The binder covered a long, mostly helical face of a DUF2508 family protein from Roseburia (the sequence used may be a single domain of it). Leucines, isoleucines and tyrosines formed a nonpolar strip along this face, with polar and charged side chains beside it and at both ends. All structures and binding effects described here were predicted by computation, and none was measured.

Target sequence: MLRFFQPEKTNDNHYTLLINDLHQTAQDLQDAYRNLENVIDPDLIDCYIYELNSVQMRYKFLLTSIRNYELRTQKNPEDFYTKNPLELSES

Starting sequence of the 80-residue minibinder: MIEEKIKERIKKVKKELKDAGLSDEDADEIIEITLEIAKQPSPSGDKELEKLIDEFIELAGKIIKVIFKKLKLKKKLKNQ

At the start, the binder's third helix lay along the strip, from Leu49 against target Ile19 to Leu77 against target Pro42. Its second helix and the following loop met the target between Gln56 and Glu70. Each variant was built on, and compared with, the best design up to that point, called the parent sequence.

The first variant combined Q40A, S44P and L49M, and its predicted binding was much weaker. In the binder's loop, Gln40 had rested on target Arg67 and Ser44 had hydrogen-bonded to target Glu70, and neither replacement kept a stable contact. On the third helix, Leu49 had nestled among target Ile19, Leu63 and Ile66, whereas methionine reached Leu22 instead. Both the polar and the nonpolar losses may have contributed.

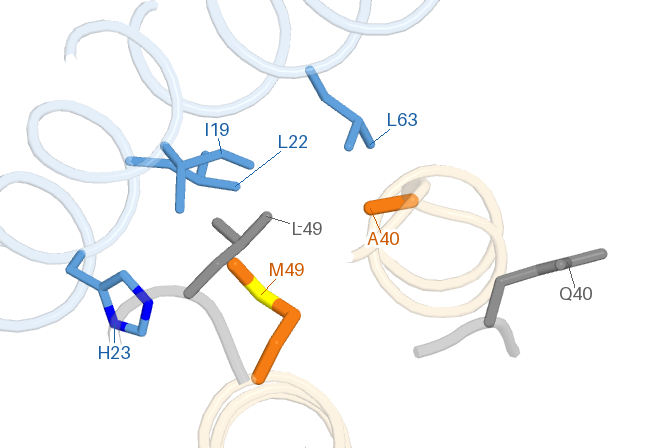
L49M and Q40A near target Ile19, Leu22, His23 and Leu63, with the old binder overlaid on the new pose, old side chains in gray, new ones in orange and target residues in blue. Only one of the repeated predictions is pictured each time, with dashes for its possible hydrogen bonds; the text follows the consensus of the predictions, so the two can differ.

F56Y, on the third helix, left predicted binding about unchanged. Tyrosine kept the ring's contacts with target Leu29 and Tyr59 and added a hydrogen bond to target Gln56. A hydroxyl gives up water to make such a bond, which may explain the lack of a net gain. The starting design remained the parent sequence.

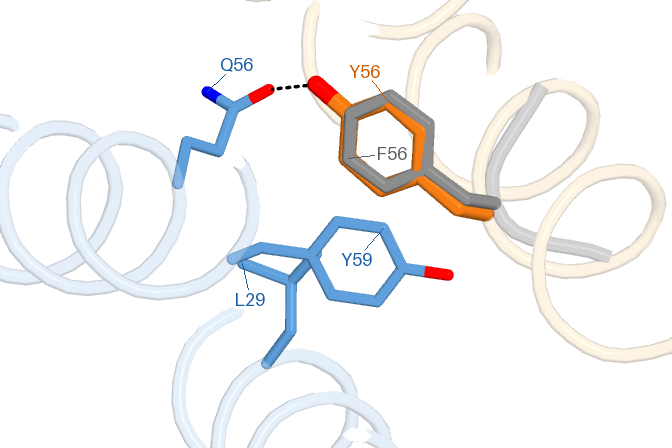
F56Y beside target Leu29, Gln56 and Tyr59.

A variant carrying P41I, F56S and L59F was strongly disfavored by the calculation. It could not be placed reliably on the target, so its new contacts were unknown. In the parent sequence, Phe56 and Leu59 had together covered target Leu29, Gln30, Tyr33 and Tyr59, while the loop's Pro41 only grazed target Arg67. Shrinking one central side chain and enlarging its neighbor could have spoiled the fit, though no swap was tested alone.

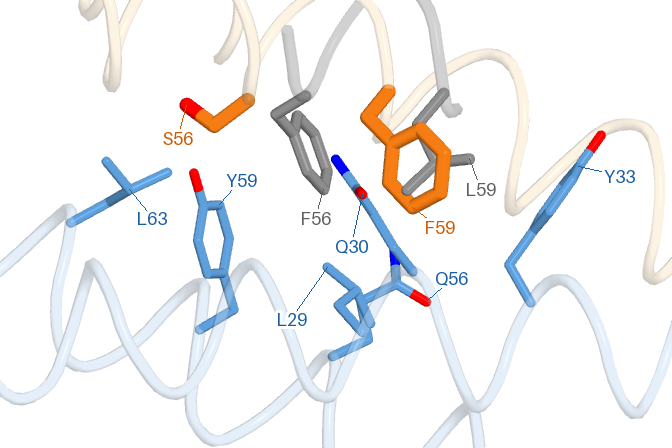
L59F and F56S with target Leu29, Gln30, Tyr33 and Tyr59.

With E29L, on the second helix, the prediction came out about level. The glutamate had brushed target Met57, and leucine settled against both Met57 and Asn53. This extra nonpolar contact apparently added little, and the swap was not kept.

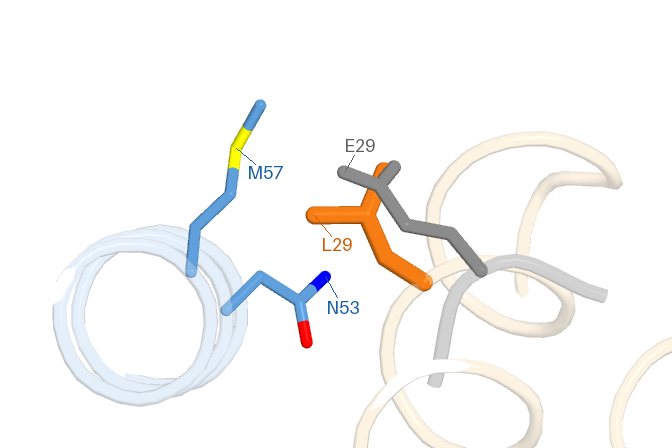
E29L next to target Asn53 and Met57.

The combination of E8N, F56Y and F68K improved predicted binding. Binder Tyr56 again lay against target Leu29 and Tyr59 and hydrogen-bonded to Gln56. Binder positions 8 and 68, on the first and third helices, had no lasting contact with the target before or after. Since F56Y alone had been neutral, the gain presumably involved one or both of these swaps, but the contacts did not show how. All three entered the parent sequence.

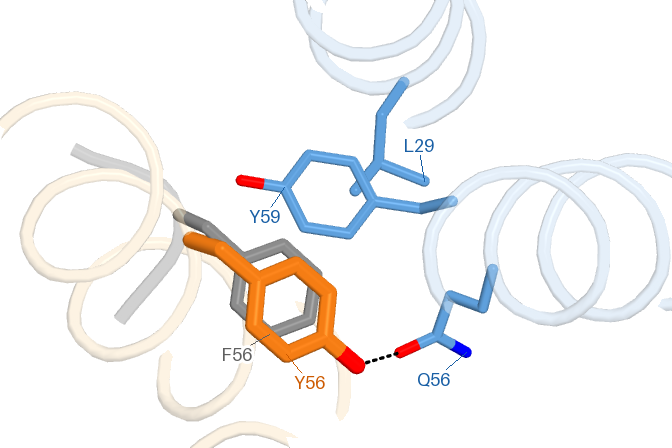
F56Y among target Leu29, Gln56 and Tyr59.

P43D, I53D and K70Y together came out behind in the prediction. Binder Lys70 had laid its chain along target Leu36, Glu37 and Ile45 and hydrogen-bonded to the backbone of Glu37 and Val39, where a helix ends and exposed carbonyls suit a positive charge. Tyrosine turned to target Ile45, Ile49 and Asp46 instead. Binder Asp53 nearly lost the contact that isoleucine had made with target Leu63, and position 43 made no stable contact in either form. The binder also shifted, plausibly because of the changes at 53 or 70.

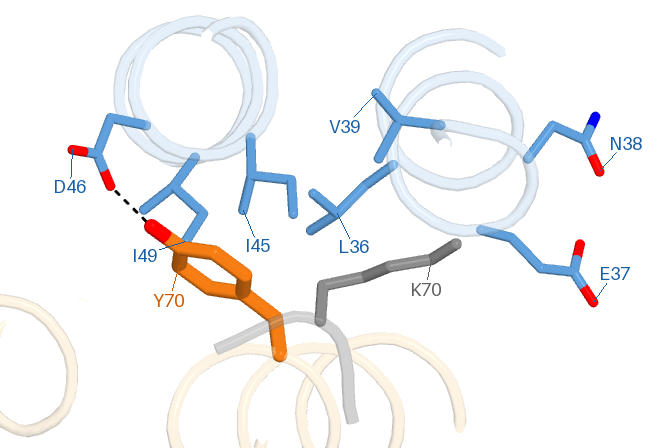
K70Y with target Leu36, Glu37, Val39, Ile45, Asp46 and Ile49.

For I33S, I63V and K74W, predicted binding was sharply reduced, and no dependable arrangement of the complex emerged. Binder Ile33 had touched target Gln56, Met57 and Lys60, and binder Ile63 had sat against target Leu29, Leu52 and Gln56. Binder Lys74 had formed a salt bridge with target Asp46. Trimming two nonpolar side chains while removing a charge pair probably weakened several parts of the interface at once.

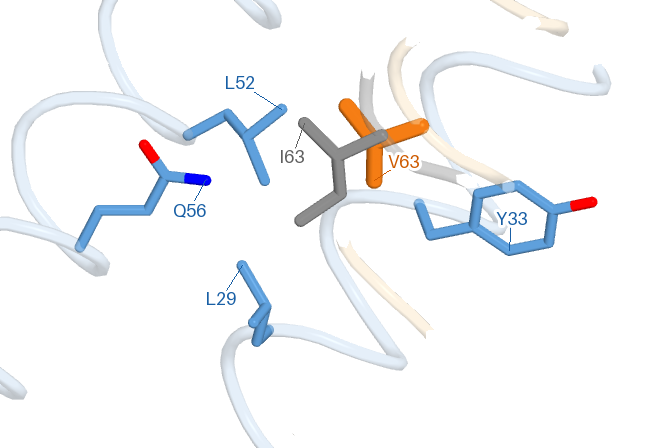
I63V facing target Leu29, Tyr33, Leu52 and Gln56.

The next variant, with E29Y, L49H and L52T, was disfavored by the calculation. Early in the third helix, Leu49 had contacted target Ile19 and Ile66, and binder Leu52 had covered target Leu22 and His23. The new histidine only skimmed target His23, and threonine found no steady partner. Binder Tyr29 reached target Asn53 and Met57, much as leucine had without effect, so the loss of the two leucines was the likelier cause.

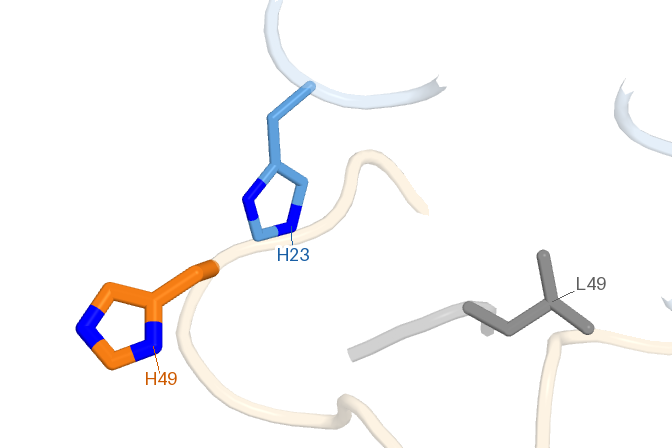
L49H near target His23, with the old binder superimposed on the new pose.

Predicted binding was weaker with I30Y, E48L and Y56E. Binder Glu56 touched target Ala26 and Tyr59 but gave up the tyrosine's contact with Leu29 and its hydrogen bond to Gln56. Binder Leu48 lost the glutamate's contact with target Ile19. On the second helix, Tyr30 extended beyond target Asn53 to Gln56 and Ile49, bonding to the latter's backbone. The added contacts may have failed to offset the losses, or the larger ring may itself have fitted poorly.

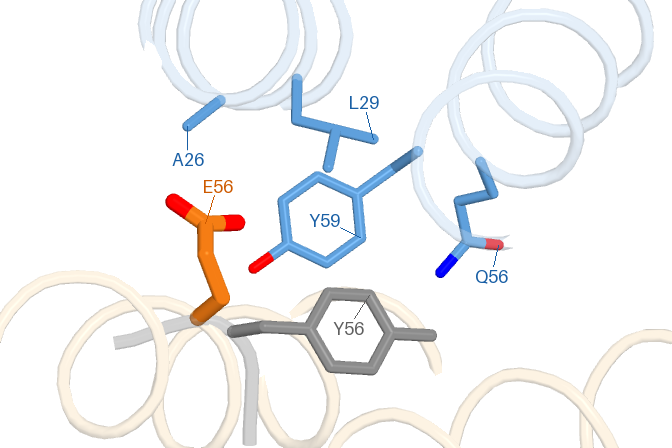
Y56E with target Ala26, Leu29, Gln56 and Tyr59.

The loop swap S44Y made little difference to predicted binding. Serine's hydrogen bond to target Glu70 gave way to a ring lying against target Glu70 and Gln74, while binder Gln40 came off target Arg67. This looked like an even trade, and the parent sequence kept its serine.

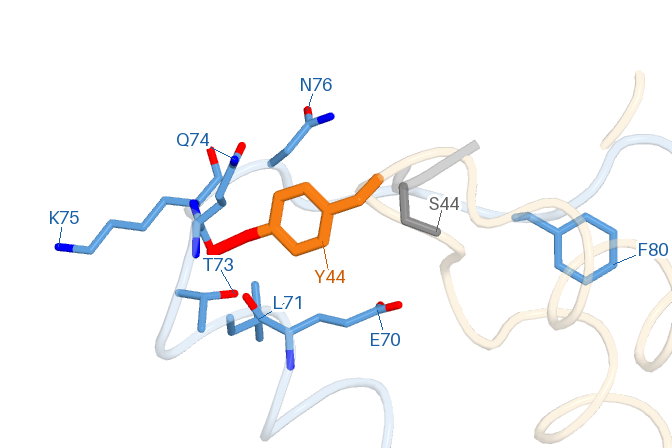
S44Y near target Glu70, Gln74 and neighboring residues.

L77W, toward the end of the third helix, was neither favored nor disfavored by the calculation. Tryptophan rested on target Pro42 just as leucine had. Its larger surface found no additional partner, and leucine was retained.

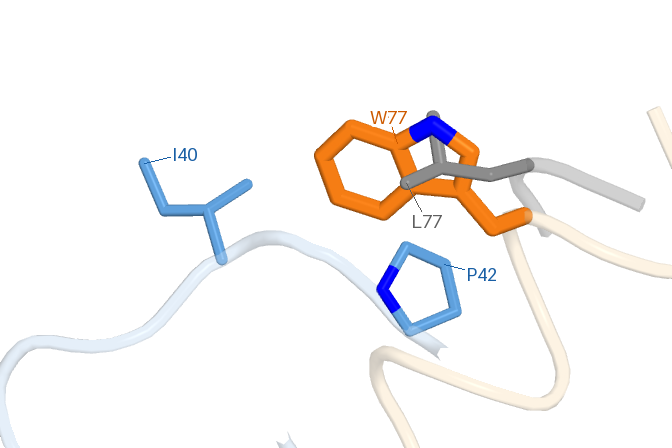
L77W beside target Ile40 and Pro42.

D28Y, on the second helix, came out ahead in the prediction. Neither aspartate nor tyrosine held a contact with the target, but the binder shifted and its first helix joined the interface. Binder Ile10 met target Asp43, and binder Lys14 formed salt bridges with target Asp43 and Asp46. In exchange, binder Ile33 left target Gln56 and Met57, and binder Ile37 left target Tyr59. The benefit seemed to be indirect, and the contacts did not reveal why the binder moved. This variant became the parent sequence.

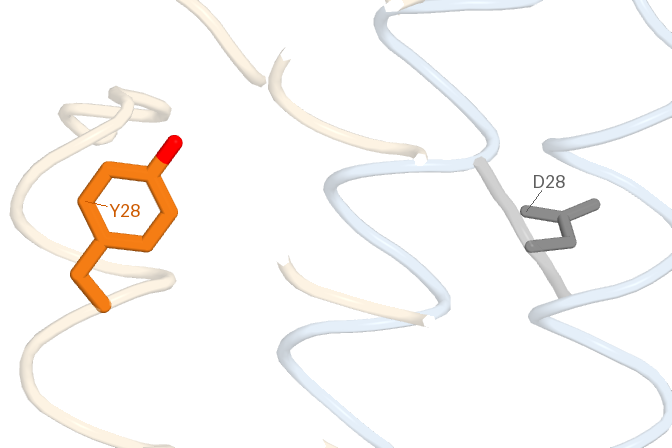
D28Y with the old binder overlaid on the new pose and no target residue near enough to draw.

Combining K14R, I53M and L77I reduced predicted binding. Although arginine preserved the positive charge, it kept neither of Lys14's salt bridges to target Asp43 and Asp46. The binder moved, and its Ile10 and Leu17 lost target Asp43 and Tyr50, respectively. Binder Met53 and Ile77 still met target Leu63 and Pro42. The loss of first-helix contacts was a reasonable explanation, although any of the swaps might have caused it.

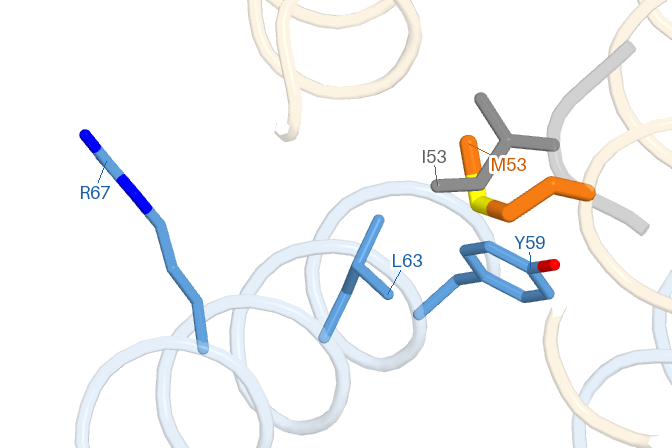
I53M with target Tyr59, Leu63 and Arg67.

Predicted binding was essentially unchanged by L17Y, L52Y and Y56D. Binder Tyr17 stayed on target Tyr50, and binder Tyr52 kept target His23 but not Leu22. Binder Asp56 lost target Leu29 and Gln56, yet remained against Tyr59 and hydrogen-bonded to it. A ring at position 56 thus appeared dispensable in this setting, perhaps because the new bond or the accompanying swaps compensated. None was carried forward.

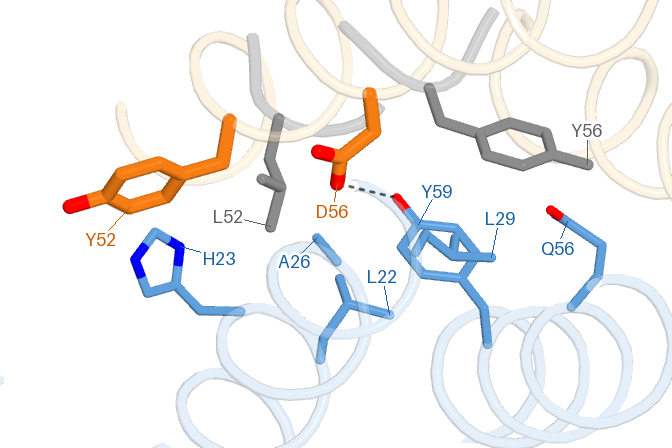
Y56D and L52Y with target Leu22, His23, Leu29, Gln56 and Tyr59.

The loop swap P41V came out behind in the prediction. Proline and valine each made only glancing contact with target Arg67, but the binder shifted, separating its Ile10 from target Asp43 and its Lys14 from target Asp46, while its second helix gained contacts. Proline restricts the backbone, so it may have held the loop in a shape that helped position the helices.

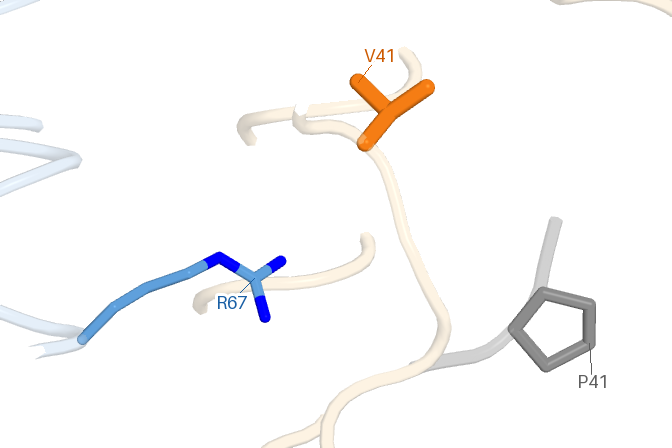
P41V near target Arg67, with the old binder superimposed on the new pose.

With Y56M, I63R and V66M, predicted binding was far weaker. Binder Ile63 had fitted among target Leu29, Tyr33 and Leu52, and arginine retained only Tyr33. Binder Met56 still covered target Leu29 and Tyr59 but lacked the hydrogen bond to Gln56, while binder Met66 kept all of valine's partners. A charge at the nonpolar site around position 63 was the most plausible problem, though that swap was not isolated.

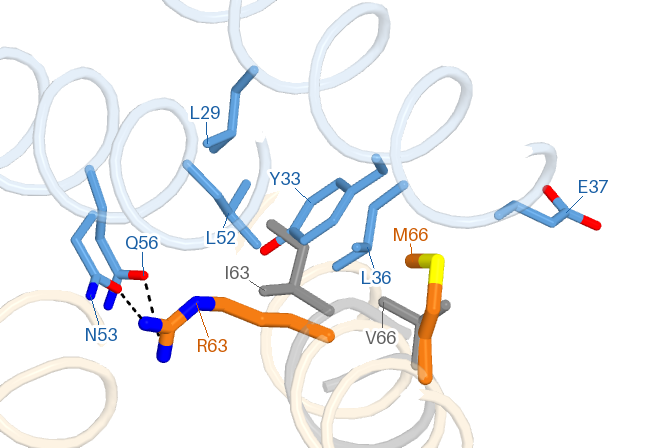
I63R and V66M with target Leu29, Tyr33, Leu36, Glu37 and Leu52.

The best design overall carried E8N, D28Y, F56Y and F68K. Its interface was modelled with confidence, and its predicted binding was much stronger than that of the starting design.

Final sequence: MIEEKIKNRIKKVKKELKDAGLSDEDAYEIIEITLEIAKQPSPSGDKELEKLIDEYIELAGKIIKVIKKKLKLKKKLKNQ

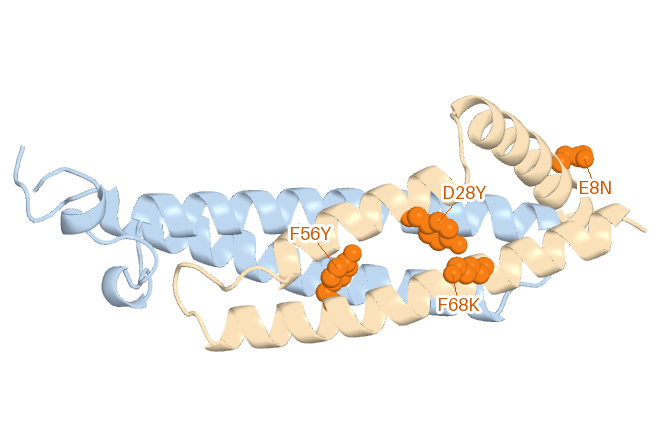
The final complex, with the target in pale blue, the binder in pale orange and the side chains changed by E8N, D28Y, F56Y and F68K as orange spheres.

Against this target, the predictions favored a helix with an unbroken nonpolar face. Binder Leu49, Leu52 and Ile53 covered the patch formed by target Ile19, Leu22, Leu63 and Ile66, and binder Leu59, Ile63 and Val66 covered the stretch around target Leu29, Tyr33 and Leu36. Between them, binder position 56 accepted phenylalanine or tyrosine, and in one combination aspartate. At one end, the favored design placed lysines at 14 and 74 beside the target's aspartates and at 70 beside its exposed backbone. At the other, it kept Pro41 in a loop whose polar residues bonded to target Tyr15, Arg67 and Glu70.

The calculation disfavored variants that put polar or charged side chains at binder positions 49, 53 or 63, or replaced those lysines, although these swaps always came with others. Greater bulk at 44 or 77 brought no predicted gain. Tyrosine at 28 did, without touching the target, so the predictions also favored attention to positions outside the interface that can alter how the binder sits.